Mutations in a minibinder against a bacterial hotdog domain

The target was a hotdog domain-containing protein from Gammaproteobacteria.

Target sequence: KQRRPADGFTYYLAGTDHTRFKRPVVPGDQLVMESRLLADRRGVMKFECQAFVDEDLACTSEITCMEREI

Starting minibinder: MVYVFVFRARDKDGKELAKTPAISRSLKLALLELFYMLAALGTRVRVPIKINETLTFKDADGNEYEFIATTADSIEEAEEFIKRVLKE

Predicted complex (target, then binder):
Amino acid sequence: KQRRPADGFTYYLAGTDHTRFKRPVVPGDQLVMESRLLADRRGVMKFECQAFVDEDLACTSEITCMEREI
Amino acid sequence: MVYVFVFRARDKDGKELAKTPAISRSLKLALLELFYMLAALGTRVRVPIKINETLTFKDADGNEYEFIATTADSIEEAEEFIKRVLKE
């Protein structure tokens, strides 16, 4: 299960992969962001992430995070 | 002009759990910073984030999250903004 700051951990961005921008995002847009865990090994996690504006997919990316103790 | 993001989390007792500032010259790169900040919230999290607004929310355990997304005219102004926010 993914750990949260209340569990004494936070996450550090380690990398991105397969980043696609599907439409422009401008200041004032309302973003809905969604992430899905793809892998979690030894405190290194990879997520599939998507950002939507008005139900349109605006951005997708795979991000790699490192777990770090607070 | 740069984009400025600050994510803060506190537990139900007010203990600081996280402070994560970010400055980006590109809105596209700013979205990547948002993704990693939000990944800590769960495996399938939908959080409406509106740039140029401060958002606050709580989880079921009483932890409070504050997400600030704004713009500044320069990196120096962004750093000053971050200092002010993180003192709070």

All structures and binding outcomes described here were predicted by computation, and none was measured experimentally.

The first variant carried Y3→R, in the binder's first strand, where the tyrosine had grazed target P27. Predicted binding was weaker than for the starting design, which remained the template. No reliable bound arrangement emerged. A charge may suit this nonpolar spot poorly, although so light a contact explains little.

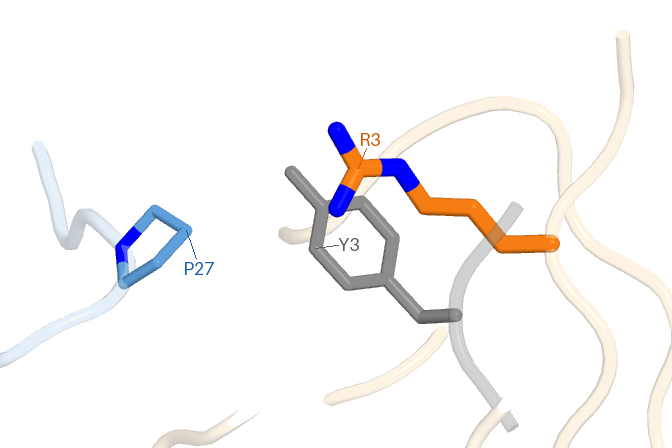
Y3→R beside target P27, with the old side chain gray, the new one orange and target residues blue. Only one of the repeated predictions is pictured each time, with dashes for its possible hydrogen bonds; the discussion ignores those that don't recur across predictions.

A40→N replaced a helix alanine that had rested against target Y11. Predicted binding became much stronger, and this variant became the template. The asparagine lay against target P5 and hydrogen-bonded to T10, while binder T43 gained a backbone hydrogen bond with target L37. The amide probably supplied a polar partner that a methyl group could not.

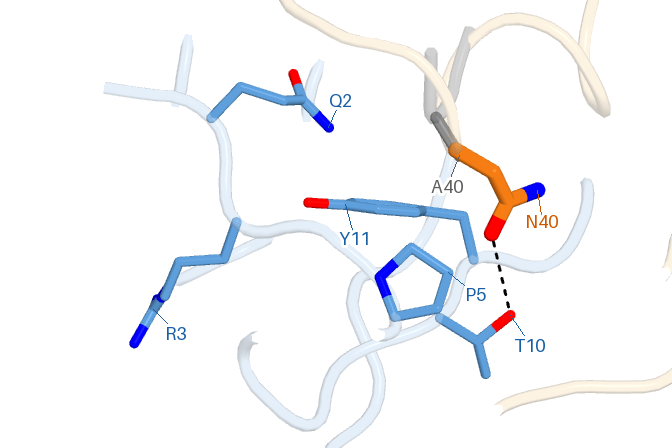
A40→N with target Q2, R3, P5, T10 and Y11.

In the second strand, T20→Q exchanged a residue that had only brushed target T10. Predicted binding was essentially unchanged, and the template stayed. The glutamine made no lasting contact, suggesting a peripheral position.

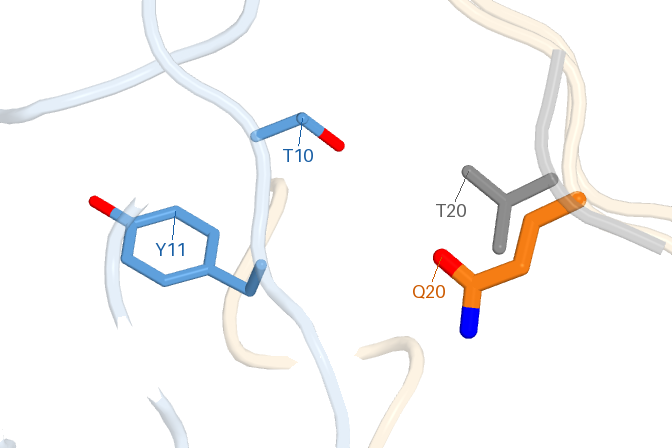
T20→Q near target T10 and Y11.

F35→L + T43→E altered the helix and the following loop. F35 had nestled among target M33, C49, Q50, A51, C59, S61 and I63; T43 had touched Q2 and L37. The variant was set aside with much weaker predicted binding. The complex could not be modelled with confidence. Leucine may have underfilled the largely nonpolar pocket, though the two mutations were not separated.

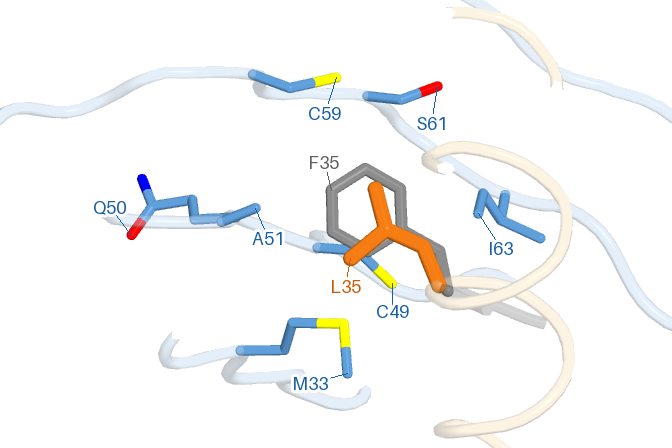
F35→L amid target M33, C49, Q50, A51, C59, S61 and I63.

T43→E + V45→A + P48→S changed that loop and the third strand. T43 and V45 had formed backbone hydrogen bonds with target L37 and S35, while P48 had skimmed Q30, L31 and V32. Predicted binding was stronger, making this the template. Both backbone bonds survived, and S48 hydrogen-bonded to target Q30, although binder N40 lost its bond to T10. Removing a proline may have eased strand pairing, but no single mutation could be credited. The tolerance of E43 here pointed to F35→L as the previous variant's likelier problem.

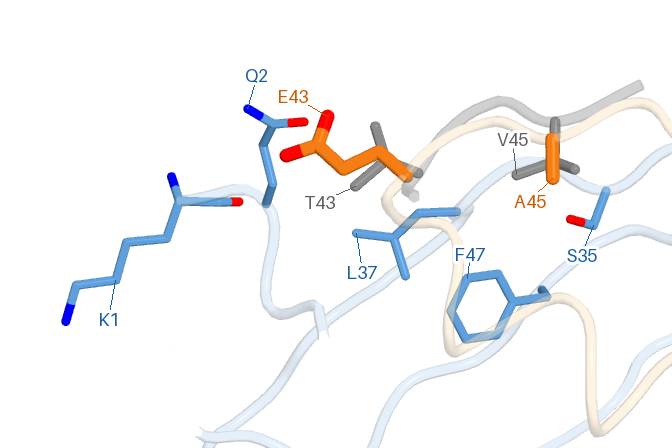
T43→E and V45→A with target K1, Q2, S35, L37 and F47.

Next came Y3→W + F5→A + A39→P + I49→L. Y3 had lain against target P27, F5 had no regular partner, A39 had touched Y11 and F47, and I49 had hydrogen-bonded to Q30 and to the backbone of L31. This set strengthened predicted binding and was carried forward. P39 additionally reached target I63 and C65, L49 kept the bond to L31, and W3 lightly touched V25, V26 and P27. Fuller nonpolar packing near the helix end was one possible contribution among these joint changes.

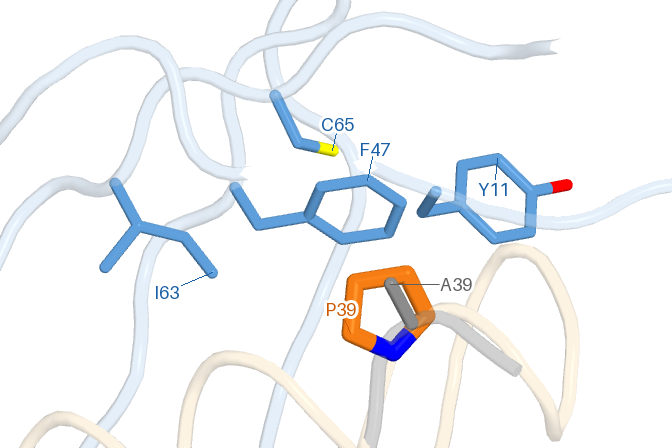
A39→P with target Y11, F47, I63 and C65.

K28→N + A69→G involved a helix lysine lying against target F21 and a fifth-strand alanine without steady contact. Predicted binding fell sharply, so the template was retained. N28 still met F21, but binder L31 no longer did. Asparagine offers less nonpolar surface than lysine, and glycine can destabilize a strand, so either could have been responsible.

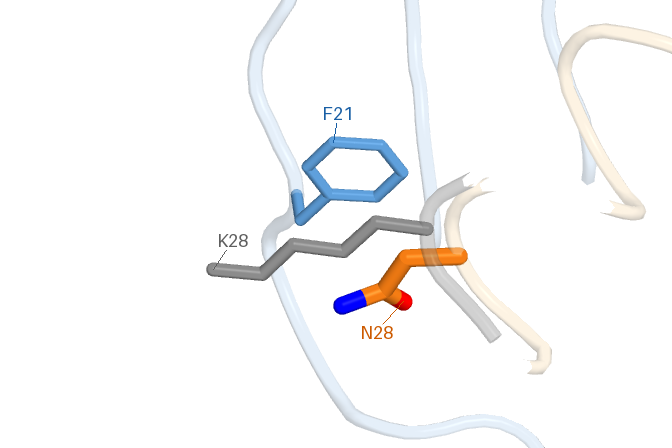
K28→N beside target F21.

Within the helix, L38→I + N40→S replaced residues touching target M33 and S35, and P5, respectively. The result was much weaker predicted binding, and neither was kept. Both new residues retained those partners, but binder F35 lost target M33, and binder P39 lost Y11 and I63. A branch close to the backbone at 38, or a shorter reach at 40, may have unsettled the helix.

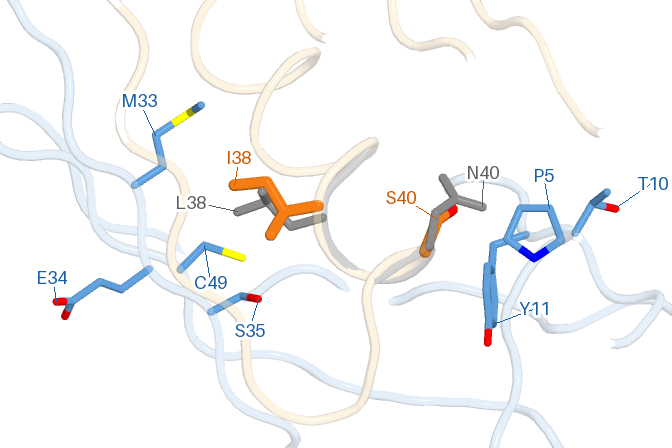
L38→I and N40→S with target P5, T10, Y11, M33, E34, S35 and C49.

K28→L + F35→Y + L38→M altered the helix face that had met target F21, the pocket around C49, and M33 and S35. Predicted binding was far weaker, leaving the template in place. The binder shifted: L28 moved onto target C59, S61 and I63, Y35 sat against S35, and M38 had no steady partner. The pocket may have disfavored a buried hydroxyl, or the new leucine may have encouraged another placement.

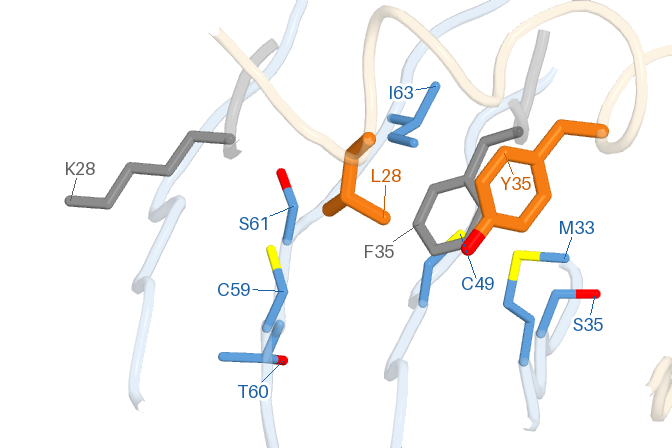
F35→Y and K28→L, with the old binder laid onto the new pose, near target M33, S35, C49, C59, S61 and I63.

In L27→I + P39→M, the leucine had contacted target P24 and V25, and the proline Y11, F47, I63 and C65. Predicted binding held about level, and the pair was not adopted. I27 kept V25, and M39 kept Y11, F47 and C65. These nonpolar substitutes apparently preserved enough packing.

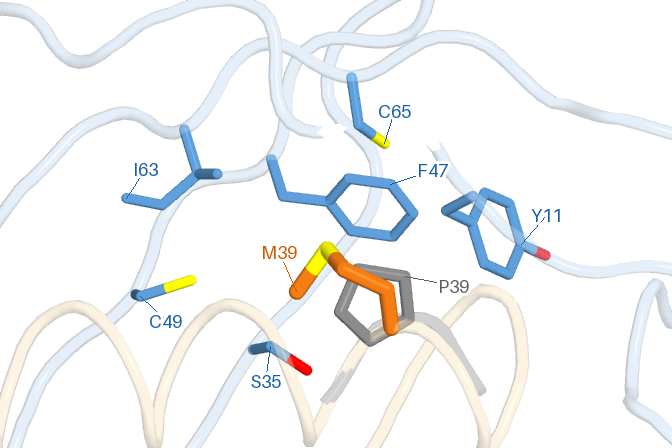
P39→M with target Y11, S35, F47, C49, I63 and C65.

A18→D changed a second-strand residue resting on target P5. It made no appreciable difference to predicted binding, and the template stood. The aspartate also rested on P5, apparently without finding a polar partner.

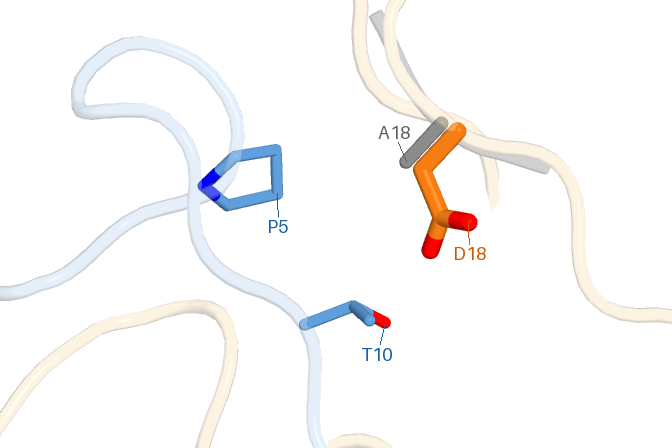
A18→D near target P5 and T10.

K28→E + F35→I + L49→E replaced the residues that had touched target F21, filled the pocket and paired with the backbone of L31. Binding was predicted to be much weaker, and the variant was dropped. No dependable complex was obtained. Losing the aromatic ring was again a plausible cause, as were new charges beside nonpolar surfaces.

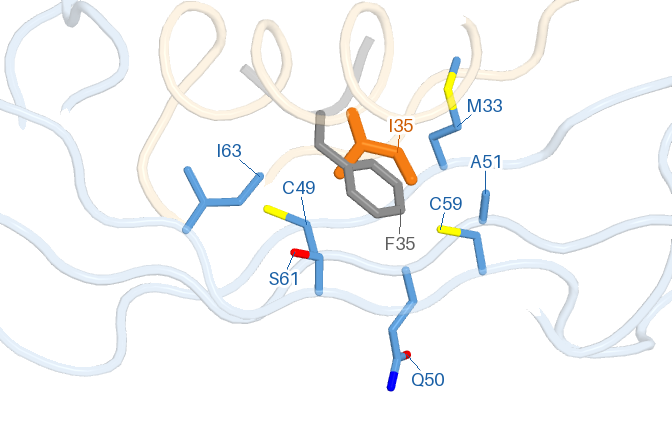
F35→I amid target M33, C49, Q50, A51, C59, S61 and I63.

A18→D + Y36→A combined the mutation beside target P5 with replacement of a helix tyrosine that had touched L13, T16 and I63. Stronger predicted binding made this the new template. A36 touched only L13, while D18 now hydrogen-bonded to target T10. Since A18→D alone had been neutral, the gain seemed to require Y36→A, whether by itself or together with the aspartate. Removing the bulky ring may have let the binder settle closer.

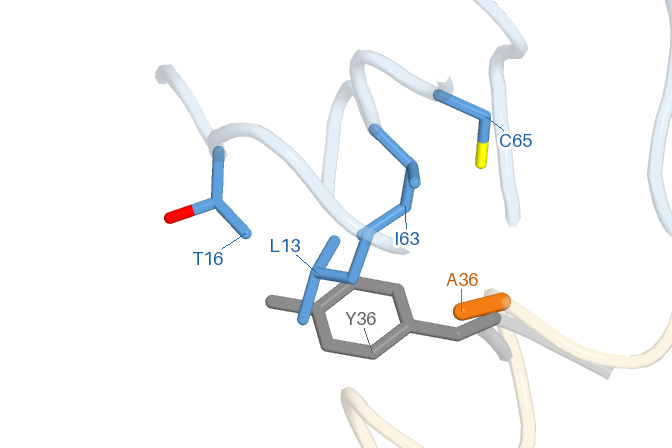
Y36→A with target L13, T16, I63 and C65.

D59→E lengthened a fourth-strand residue that had formed a salt bridge with target R4. Predicted binding weakened, and aspartate was retained. The bridge persisted, but binder I51 lost target V26. The longer, more flexible side chain may have held the charge less favorably, though the contacts gave no clear explanation.

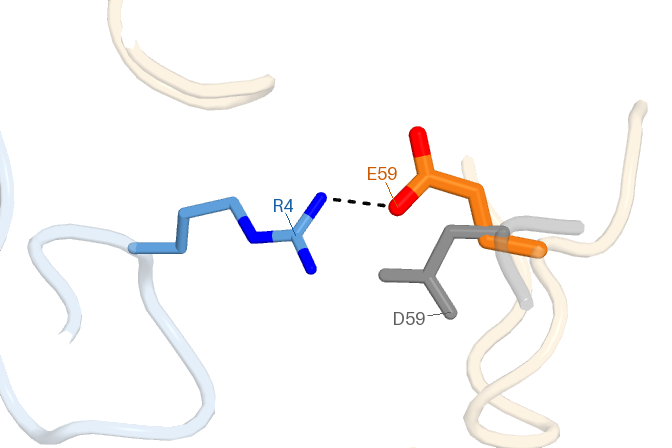
D59→E beside target R4.

L27→A + L34→F + E43→Q changed residues that had contacted target P24 and V25, M33, and Q2 and L37, respectively. The variant showed much weaker predicted binding and went no further. A27 only grazed V25, F34 added target L31, and Q43 lost the hydrogen bond to Q2. Binder V47 and I51 also lost packing, so the larger ring or the cavity at 27 may have disturbed the neighboring strand.

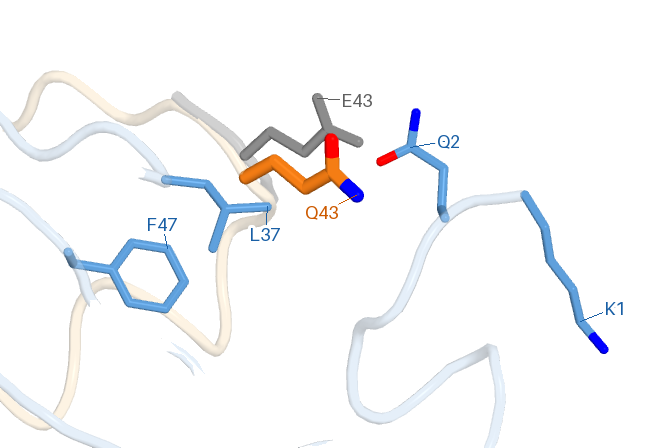
E43→Q with target K1, Q2, L37 and F47.

P39→A + A45→V + N63→F restored two starting residues and altered the fifth strand. P39 had met target Q2, Y11 and F47, A45 had paired with S35, and N63 had brushed R4 and A6. Predicted binding was weaker, and the template was kept. The restored residues retained those contacts and F63 lay against A6, but binder V47 lost target M33 and binder I51 lost V26. A slightly displaced strand was possible, with no one mutation implicated.

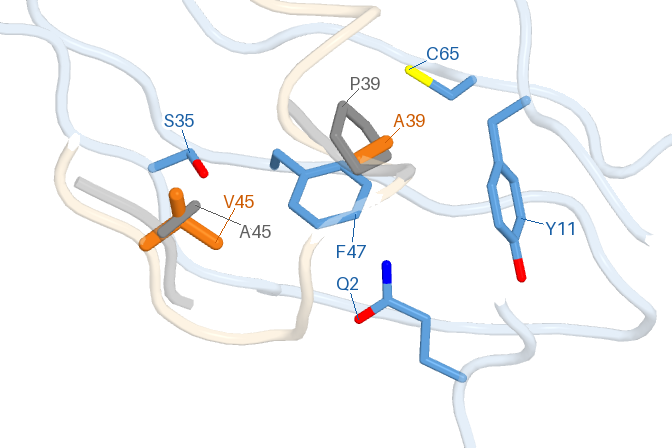
P39→A and A45→V with target Q2, Y11, S35, F47 and C65.

S48→N + L49→I + Y65→A replaced residues that had hydrogen-bonded to target Q30, paired with L31 and grazed R4. Predicted binding dropped steeply, and the mutations were discarded. N48 lacked the Q30 bond, I49 kept its pairing and added M33, and A65 had no steady contact. The lost bond may have mattered, as may any support the tyrosine gave the binder's own fold.

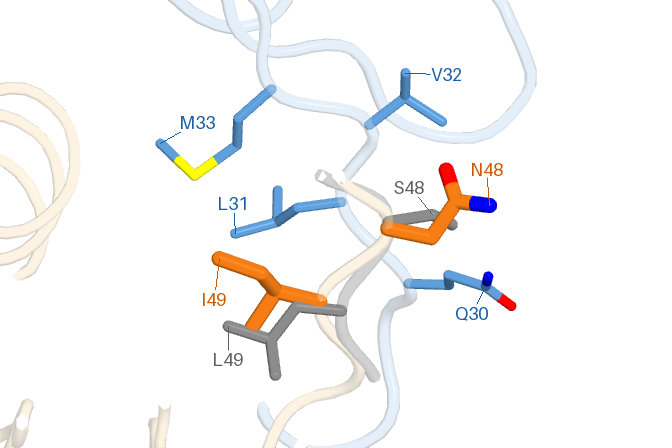
L49→I and S48→N with target Q30, L31, V32 and M33.

The best design was the template produced by A18→D + Y36→A, with far stronger predicted binding than the start and a confidently modelled interface. It also carried Y3→W + F5→A + A39→P + A40→N + T43→E + V45→A + P48→S + I49→L.

Final minibinder: MVWVAVFRARDKDGKELDKTPAISRSLKLALLELFAMLPNLGERARVSLKINETLTFKDADGNEYEFIATTADSIEEAEEFIKRVLKE

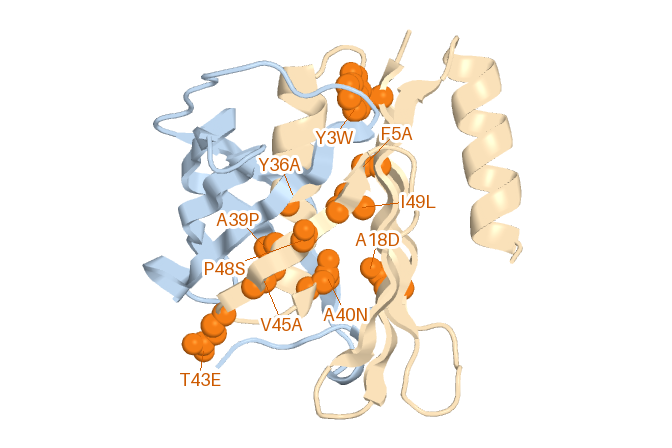
The final complex, with the target pale blue, the binder pale orange and side chains differing from the start as orange spheres.

The predictions favored a binder that laid a nonpolar helix face on the target and paired a strand with it. On the helix, they favored F35 in the pocket around target M33, C49 and I63, flanked by leucines at 27, 31, 34 and 38, with K28 against target F21. Position 36 did better small, at least alongside D18; 39 accepted proline or methionine; and 40 preferred asparagine to alanine. Binder residues 43, 45, 47, 49 and 51 made backbone hydrogen bonds along target G28 to L37. Short polar side chains suited the margins: binder S48 at target Q30, D18 at T10, and D59 and D61 at R4.

The predictions argued against arginine at binder position 3 and glutamate at 59. Every variant that replaced F35 or K28 also had much weaker predicted binding, although other mutations always accompanied those changes.